A site made mostly of helix poses a mixed chemical problem. On this BolA family transcriptional regulator, aliphatic and aromatic side chains lie among glutamines and charged groups, with an arginine on the adjoining loop, so a binder has to cover nonpolar surface while replacing the hydrogen bonds that polar groups would otherwise make with water. The binder is an antibody Fv, numbered sequentially along each chain. Its residues are marked heavy or light, and all others belong to the target. Nothing here is measured in a laboratory: every structure is computed, and every effect is judged from the predicted interface.

Target sequence: MATTPELIHGYISAGLECTHLDVKGDGHHFEAVIVSPAFAGKRPIQRHQIVYAALGDRMREEIHALSMKTLTPEEFGG

Starting design: VH: QVQLQESGAEVMKPGASVKISCKATGYTFFDYSIEWMKQRPGGGLEYIGEIDPEEGKTYYNEKFKGKATFTADTSSNTAYMQLSSLTSEDSAVYYCARLDGLREYWGQGTTLTVSS VL: DIELTQSPATLSVTPGDSVSLSCRASQSVKRFLHWYQQKSHEPPRLLIKYASTLVSGIPSRFSGSGSGTDFTLSINSVETEDFGMYFCGQTLGDPMTFGGGTKLEIK

Predicted complex (target, then binder):
């Protein structure tokens, strides 16, 4: 089945504590703004890998164009 | 189609400096970090560090601080690694890579030979 | 630095054999362990990410298992194009580190 922003949102929120999560996309290209305390002390690539780990095998088939902004709550709201 | 195209092979003398380029096409360069790797003949990979082109933020593996310097030119979508004070220990193939995302993309490798 | 120890160093097999390659980490990397194949004069090719996630376009005869410190790459019914070097790499710790590799060669 084709992946939707709603499915990605559900997968991320189930596998990662988020204080803010917004996912948009057209079925092949997705953009996400992800805010989590789990990103504290992590470099951007480490933060992205935390998200990819939460997505697991679901990344294999449909999500090859996911743009992410990965922020701590402090970075998002100050 | 994402491509990372590295500059050509280099033969250098000890004590010199060299600058290796990595031109990115097929994606929004500003949005992704570029990682740099070293591989000696018959050896495994060593992570040198990375640059985030958005603000020019860099991270260096402690082993390579003082040896490697990263820059990026967003107008040409090109990342650079400079290696200074070359020794025979710097002879290796150097890769740039974009490791982020579902797919990884690697440059073709730049062979550096340092000899007297 | 997190050390990754691969074994065996060399594995000689006949096409059609099934094989397992080991990667052990000096401390837990959770599931942030990835497997690469590398042919001569080519960059590494990602096969498996996050311990067990098969990369799109990689044949299903490749699979990965493990978590924490002990990881396995399995190749079911080796084909001639599978001969080459295999590396594990971890991305949990700083810096990222790689194993020394296992050479898969024809018997």
């Amino acid at each position: 089945m084709a992946t939707t922003p709603e499915l990605i949102h559900g997968y991320i929120s189930a596998g990662l504590e988020c204080t803010h999560l917004d996912v948009k996309g057209d079925g092949h290209h997705f953009e996400a703004v992800i805010v989590s305390p789990a990103f504290a002390g992590k470099r951007p690539i480490q933060r992205h890998q935390i998200v990819y780990a939460a997505l697991g095998d679901r990344m294999r088939e449909e999500i090859h164009a996911l743009s992410m902004k990965t922020l701590t709550p402090e970075e998002f709201g100050g | 189609q994402v491509q990372l195209q590295e500059s050509g092979a280099e033969v250098m003398k000890p004590g010199a400096s060299v600058k290796i380029s990595c031109k990115a096409t097929g994606y929004t360069f500003f949005d992704y970090s570029i990682e740099w790797m070293k591989q000696r003949p018959g050896g495994g990979l060593e992570y040198i560090g990375e640059i985030d082109p958005e603000e020019g933020k860099t991270y260096y593996n402690e082993k390579f601080k003082g040896k490697a310097t990263f820059t990026a030119d967003t107008s040409s979508n090109t990342a650079y690694m400079q290696l200074s004070s070359l020794t025979s220990e710097d002879s290796a193939v150097y890769y740039c890579a974009r490791l982020d995302g579902l797919r990884e993309y690697w440059g073709q490798g730049t062979t550096l030979t340092v000899s007297s | 630095d997190i050390e990754l120890t691969q074994s065996p160093a060399t594995l000689s097999v006949t096409p059609g054999d099934s094989v397992s390659l080991s990667c052990r980490a000096s401390q837990s990397v959770k599931r942030f362990l990835h497997w690469y194949q590398q042919k001569s004069h080519e960059p590494p090719r990602l096969l498996i990410k996050y311990a067990s996630t098969l990369v799109s376009g990689i044949p299903s005869r490749f699979s990965g298992s493990g978590s924490g410190t002990d990881f396995t790459l399995s190749i079911n019914s080796v084909e001639t194009e599978d001969f080459g070097m295999y590396f594990c790499g971890q991305t949990l710790g700083d810096p990222m580190t790689f194993g020394g590799g296992t050479k898969l060669e024809i018997k």

Each variant is built on, and compared with, the best design so far, called the baseline.

Heavy Y32W/G101L alters CDR-H1, where heavy Tyr32 grazes Ser67, and CDR-H3, where the backbone of heavy Gly101 hydrogen-bonds to Tyr52. Predicted affinity stays about the same, and the baseline stands. The pose shifts: the tryptophan rests on His48, the leucine meets His48, Tyr52 and Met68, and heavy Asp31 pairs with Lys69. Heavy Asp100 loses its hold on His48, so gains and losses may cancel.

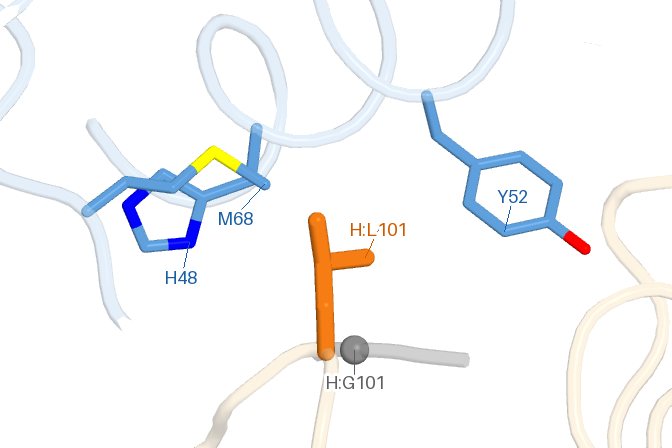
Heavy G101L beside His48, Tyr52 and Met68, with the old side chain gray, the new one orange and target residues blue, as in every close-up. The close-ups each come from a single predicted structure, whose polar contacts are dashed; only those that persist from model to model count as bonds in the text.

Heavy T28S/light T91F changes a heavy threonine with no steady contact and light Thr91 of CDR-L3, which lies against Gln49 and hydrogen-bonds to it. The computed verdict is an impaired binder, and the pair is dropped. No reliable pose emerges. Phenylalanine lacks the hydroxyl of threonine, a plausible cost where that group serves Gln49, though the edits are not separated.

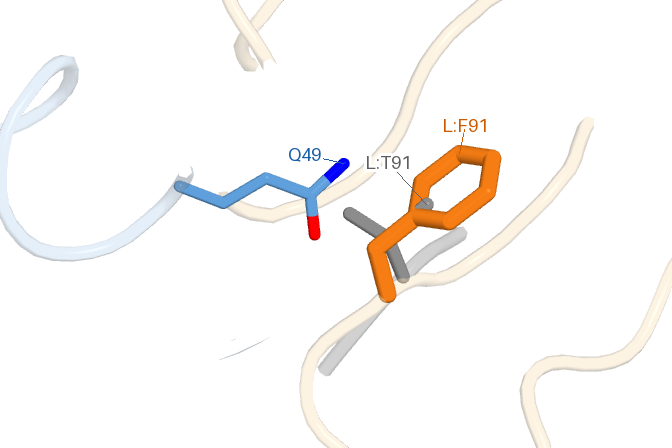
Light T91F near Gln49.

Heavy D100S/light Y50R replaces heavy Asp100, hydrogen-bonded to His48, and light Tyr50 of CDR-L2, which covers Gln49 and Tyr52. The pair likely disfavors complex formation and is not kept. The model cannot place this variant with confidence. Serine may be too short to reach His48, or arginine too polar for the surface around Tyr52.

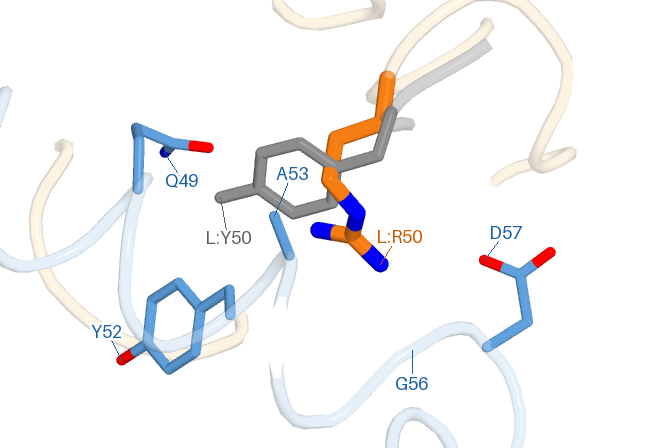
Light Y50R with Gln49, Tyr52, Ala53, Gly56 and Asp57.

Light F32S/T53K removes the CDR-L1 ring that sits on Gln49, Ile50 and Ala53, along with a CDR-L2 threonine that only brushes Gly56, Asp57 and Arg60. Predicted affinity goes down, leaving the baseline unchanged. The pose is uncertain, but serine would uncover a largely nonpolar patch, and lysine would bring positive charge toward Arg60 as well as Asp57.

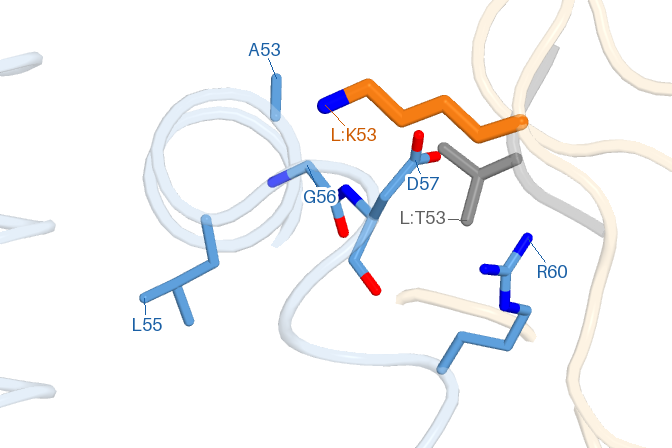
Light T53K, laid onto the baseline pose, with Ala53, Leu55, Gly56, Asp57 and Arg60.

Heavy Y59Q/G101A alters heavy Tyr59 of CDR-H2, which lies against Arg43, and the glycine whose backbone bonds to Tyr52. The modelled result is a weaker binder with no dependable pose, and it is set aside. Aromatic rings suit the flat, charged end of arginine, so losing the tyrosine may matter. Simple crowding at heavy 101 is less convincing, since leucine is accommodated there, albeit in a shifted pose.

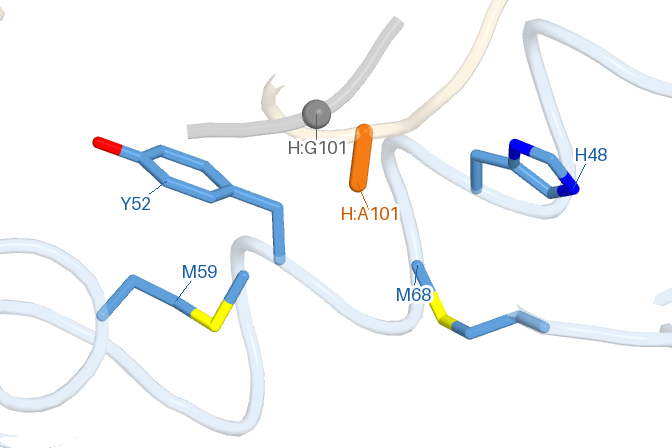
Heavy G101A with His48, Tyr52, Met59 and Met68.

Heavy E50D/light Y50L shortens the CDR-H2 acid that forms a salt bridge with Arg43 and replaces the tyrosine over Gln49 and Tyr52. Together they likely favor complex formation, and this variant becomes the baseline. Heavy Asp50 keeps the bridge, light Leu50 settles on Tyr52 and Ala53, and light Thr91 loses its hydrogen bond to Gln49. Leucine may fit that nonpolar spot well, but neither edit can be credited alone.

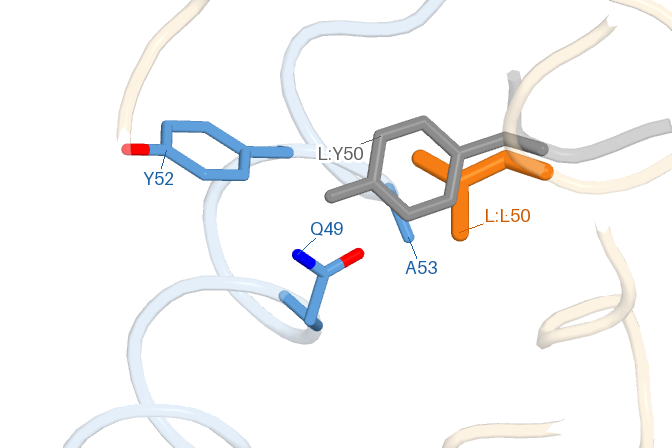
Light Y50L against Gln49, Tyr52 and Ala53.

Light L50Y/T91F restores tyrosine in place of the leucine on Tyr52 and Ala53, and replaces a threonine now only loosely touching Gln46 and Gln49. Predicted affinity holds level, so the baseline remains. The tyrosine keeps both contacts and hydrogen-bonds to Gln49, while the phenylalanine skims Gln46. With its hydrogen bond already gone, light Thr91 may have less to lose than in the starting design.

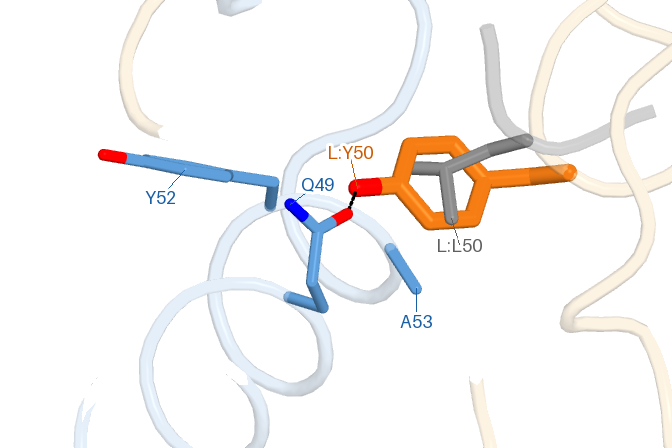
Light L50Y over Gln49, Tyr52 and Ala53.

Light L50F/L92P changes the same leucine and light Leu92 of CDR-L3, whose backbone hydrogen-bonds to Gln46. The prediction is an equivalent binder, which is not adopted. Proline preserves the backbone bond. Phenylalanine covers Gln49, Tyr52 and Ala53 while light Phe32 lets go of Gln49, suggesting that contact is redistributed with little net gain.

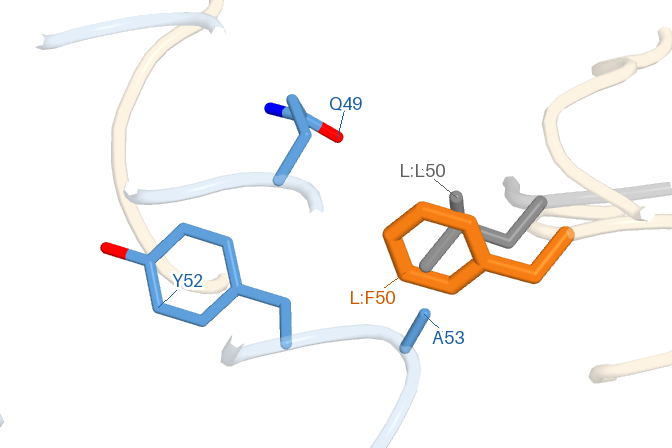
Light L50F with Gln49, Tyr52 and Ala53.

Heavy D50Q/light M96S exchanges the acid paired with Arg43 and the CDR-L3 methionine resting on Ile45. These edits likely hinder complex formation and are discarded. No trustworthy pose is available, but neutral glutamine cannot form the salt bridge, and serine offers little nonpolar surface to isoleucine. Either could be responsible.

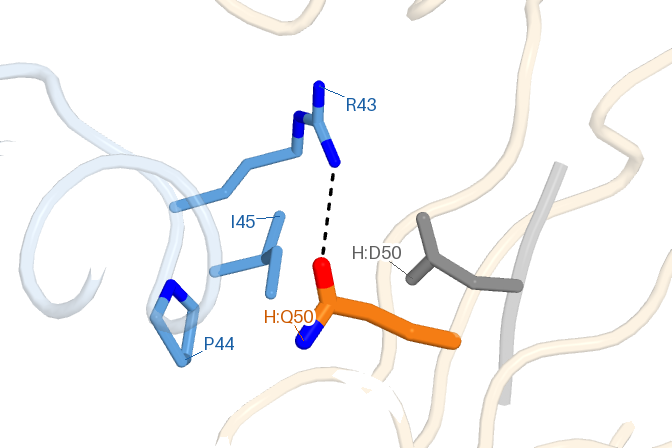
Heavy D50Q near Arg43, Pro44 and Ile45.

Heavy K57S/light T91F combines a CDR-H2 lysine that has no lasting target contact with the threonine at the edge of Gln46 and Gln49. Predicted affinity is essentially unchanged, as is the baseline. The serine stays clear of the target and the phenylalanine only grazes Gln46, so the ring again appears tolerated in this background without contributing.

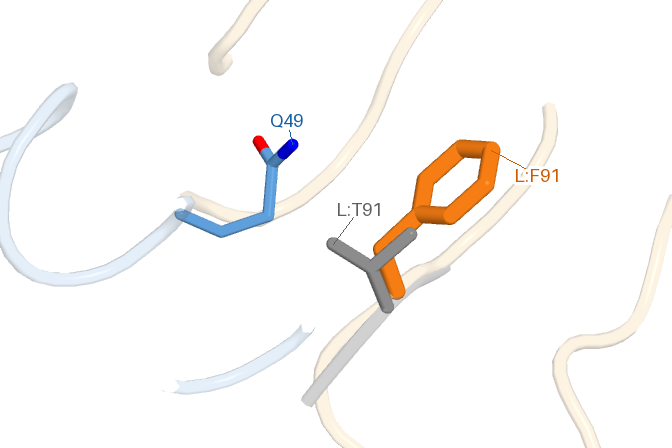
Light T91F beside Gln49.

Heavy D50E/light D94E lengthens both acids that bridge to Arg43; light Asp94 of CDR-L3 also hydrogen-bonds to Gln46. The computed verdict is a comparable binder, and both aspartates stay. The glutamates preserve these interactions, and hydrogen bonds return between heavy Tyr47 and Arg43 and between light Thr91 and Gln49. Keeping the charges may explain the tolerance, but why the added bonds bring no benefit is unclear.

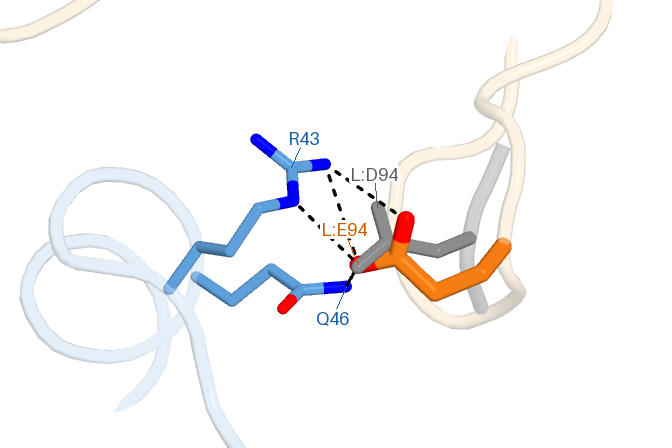
Light D94E with Arg43 and Gln46.

Heavy L102W/light M96E replaces the CDR-H3 leucine lodged against Tyr52, Met59 and Ile63, and the methionine on Ile45. The pair is predicted to disfavor complex formation strongly and is rejected. With no settled pose, the cause is conjecture: tryptophan may overfill the leucine's space, and glutamate would put a charge against a hydrocarbon side chain.

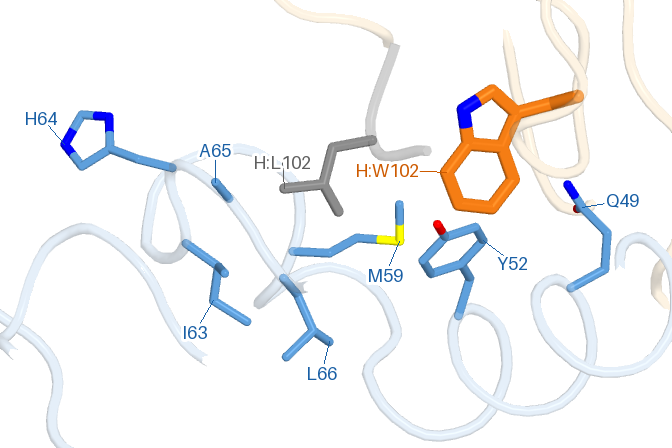
Heavy L102W, laid onto the baseline pose, with Gln49, Tyr52, Met59, Ile63, His64, Ala65 and Leu66.

Heavy E35W/D50N changes heavy Glu35 of CDR-H1, in marginal contact with Ile45, and the aspartate bridging to Arg43. Predicted affinity falls sharply, and the baseline is retained. The model finds no convincing arrangement. Asparagine keeps the shape of aspartate without its charge, pointing again to the salt bridge, although a bulky tryptophan near the junction of the two chains could also be disruptive.

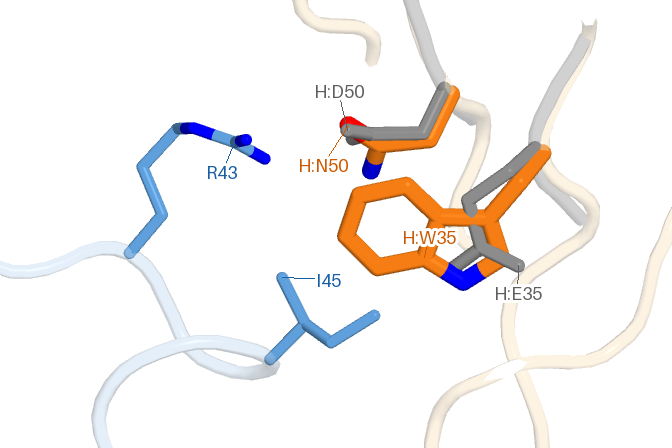
Heavy E35W/D50N, laid onto the baseline pose, near Arg43 and Ile45.

Heavy Y59W/light L54Y enlarges the ring on Arg43 and a CDR-L2 leucine that just reaches Arg60. The model rates this an equivalent binder, so neither edit is carried forward. Tryptophan stays on Arg43, consistent with either aromatic side chain serving there. The new tyrosine leans on Arg60, a gain perhaps offset by the loss of a hydrogen bond from light Thr53 to Asp57.

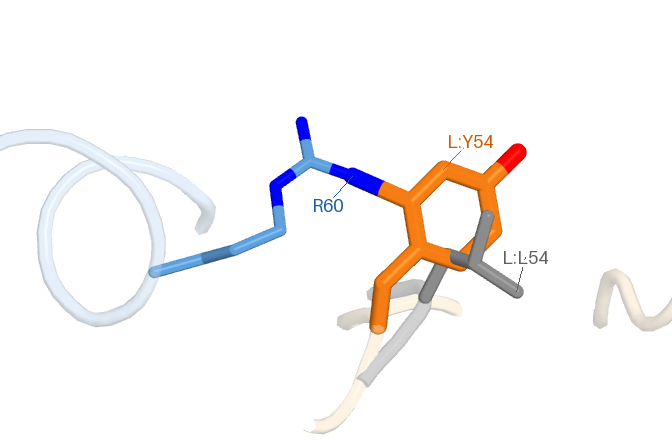
Light L54Y next to Arg60.

Light L50M/D94H alters the leucine on Tyr52 and Ala53 and the aspartate engaging Arg43 and Gln46. The combination likely disfavors complex formation by a wide margin and is dropped. The pose is unresolved. Since light 50 accepts several hydrophobic side chains, suspicion falls more on histidine, which removes a negative charge beside Arg43, but methionine is not cleared.

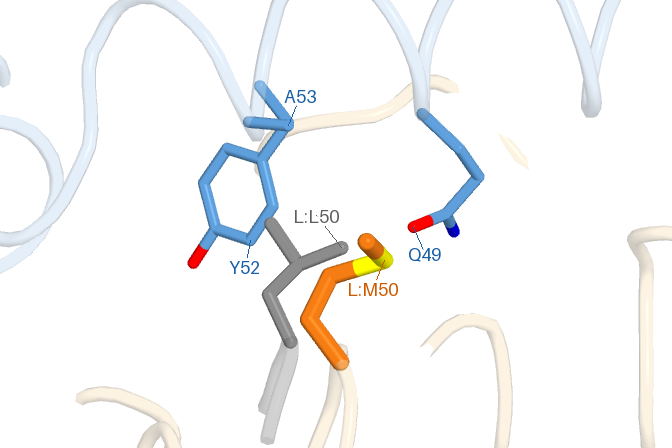
Light L50M with Gln49, Tyr52 and Ala53.

Light L92D/P95D places acids in CDR-L3, at the leucine whose backbone bonds to Gln46 and at a proline with no steady contact. Predicted affinity goes up, making this the baseline. Light Asp92 only skims Gln46 and Gln49, and light Asp95 makes no stable contact. Light Thr91 regains its bond to Gln49, heavy Leu102 reaches Arg60, and light Asp94 trades its Arg43 salt bridge for a backbone hydrogen bond, while light Met96 leaves Ile45. A reshaped loop or attraction toward Lys42 and Arg43 may help; the contacts do not settle it.

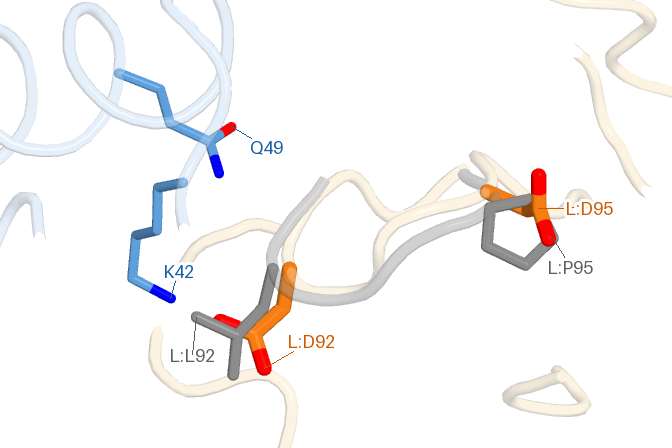
Light L92D/P95D with Lys42 and Gln49.

Heavy D50E/light V55A lengthens the acid paired with Arg43 and trims a CDR-L2 valine that brushes Arg60. The computed verdict is a greatly improved binder, which takes over as the baseline. Heavy Glu50 keeps the salt bridge and also lies against Arg43, while light Ala55 has no steady contact. Glutamate at heavy 50 brings no evident advantage in the earlier backgrounds, so the gain may depend on the altered CDR-L3, on the alanine, or on both.

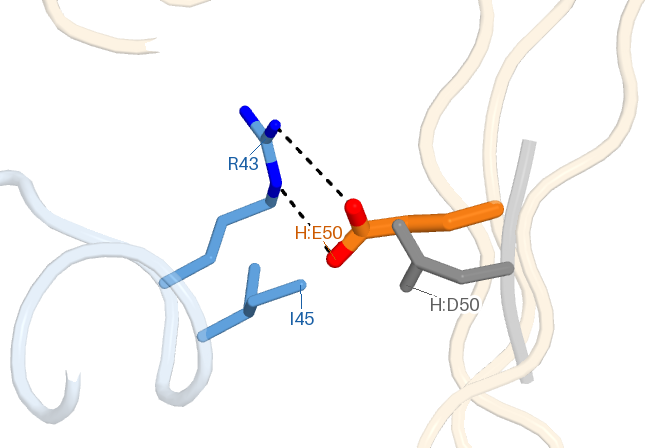
Heavy D50E with Arg43 and Ile45.

Heavy S33M/D100N changes a CDR-H1 serine at the fringe of Ile45 and the aspartate that contacts Ile45 and His48 and hydrogen-bonds to the latter. The pair likely impairs complex formation severely and is not kept. In a shifted pose, methionine meets Pro44 and asparagine bonds to Tyr52. Heavy Glu50 and heavy Tyr47 lose their hold on Arg43, and heavy Asp31 approaches the like-charged Glu31. These changes probably account for the decline, though either edit could trigger the shift.

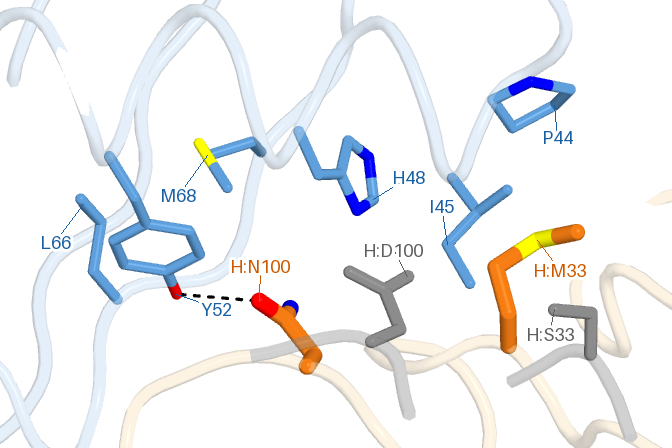
Heavy S33M/D100N with Pro44, Ile45, His48, Tyr52, Leu66 and Met68.

The best design overall is the heavy D50E/light V55A variant, with a confidently modelled interface and far better predicted binding than the start. Its net edits are light Y50L/V55A/L92D/P95D, since heavy 50 has returned to glutamate.

Final design: VH: QVQLQESGAEVMKPGASVKISCKATGYTFFDYSIEWMKQRPGGGLEYIGEIDPEEGKTYYNEKFKGKATFTADTSSNTAYMQLSSLTSEDSAVYYCARLDGLREYWGQGTTLTVSS VL: DIELTQSPATLSVTPGDSVSLSCRASQSVKRFLHWYQQKSHEPPRLLIKLASTLASGIPSRFSGSGSGTDFTLSINSVETEDFGMYFCGQTDGDDMTFGGGTKLEIK

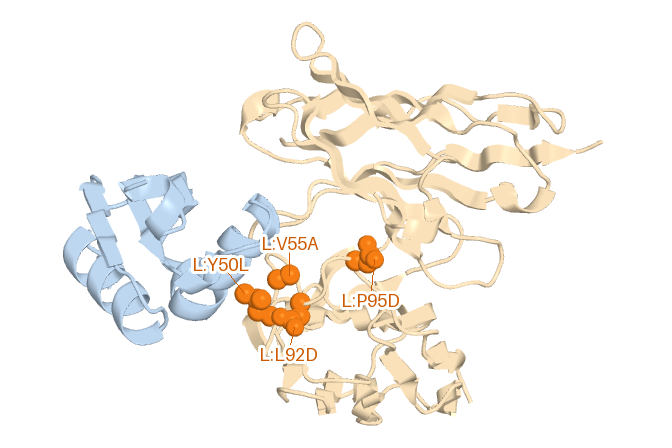
The final complex, with the target pale blue, the binder pale orange and side chains that differ from the start as orange spheres.

Although paired edits leave individual contributions uncertain, the predictions favor surrounding Arg43 with an acid at heavy 50, an aromatic ring at heavy 59 and a hydrogen bond from framework heavy Tyr47. They also favor an acid at light 94, which bonds to Gln46, and aspartates at light 92 and 95 taken together. Along the helices, they favor heavy Asp100 at Ile45 and His48, light Phe32 over Gln49, Ile50 and Ala53, leucine or an aromatic residue at light 50 against Tyr52, and heavy Leu102 on Met59. Light Thr91 and light Thr53 supply hydrogen bonds to Gln49 and Asp57.

The edits to avoid are those found in variants with weaker predicted binding: neutralizing heavy 50, heavy 100 or light 94, putting polar or charged side chains at light 32, 50 or 96, removing the ring at heavy 59, and placing tryptophan at heavy 35 or 102. Added aromatic bulk at the margins brings no predicted gain.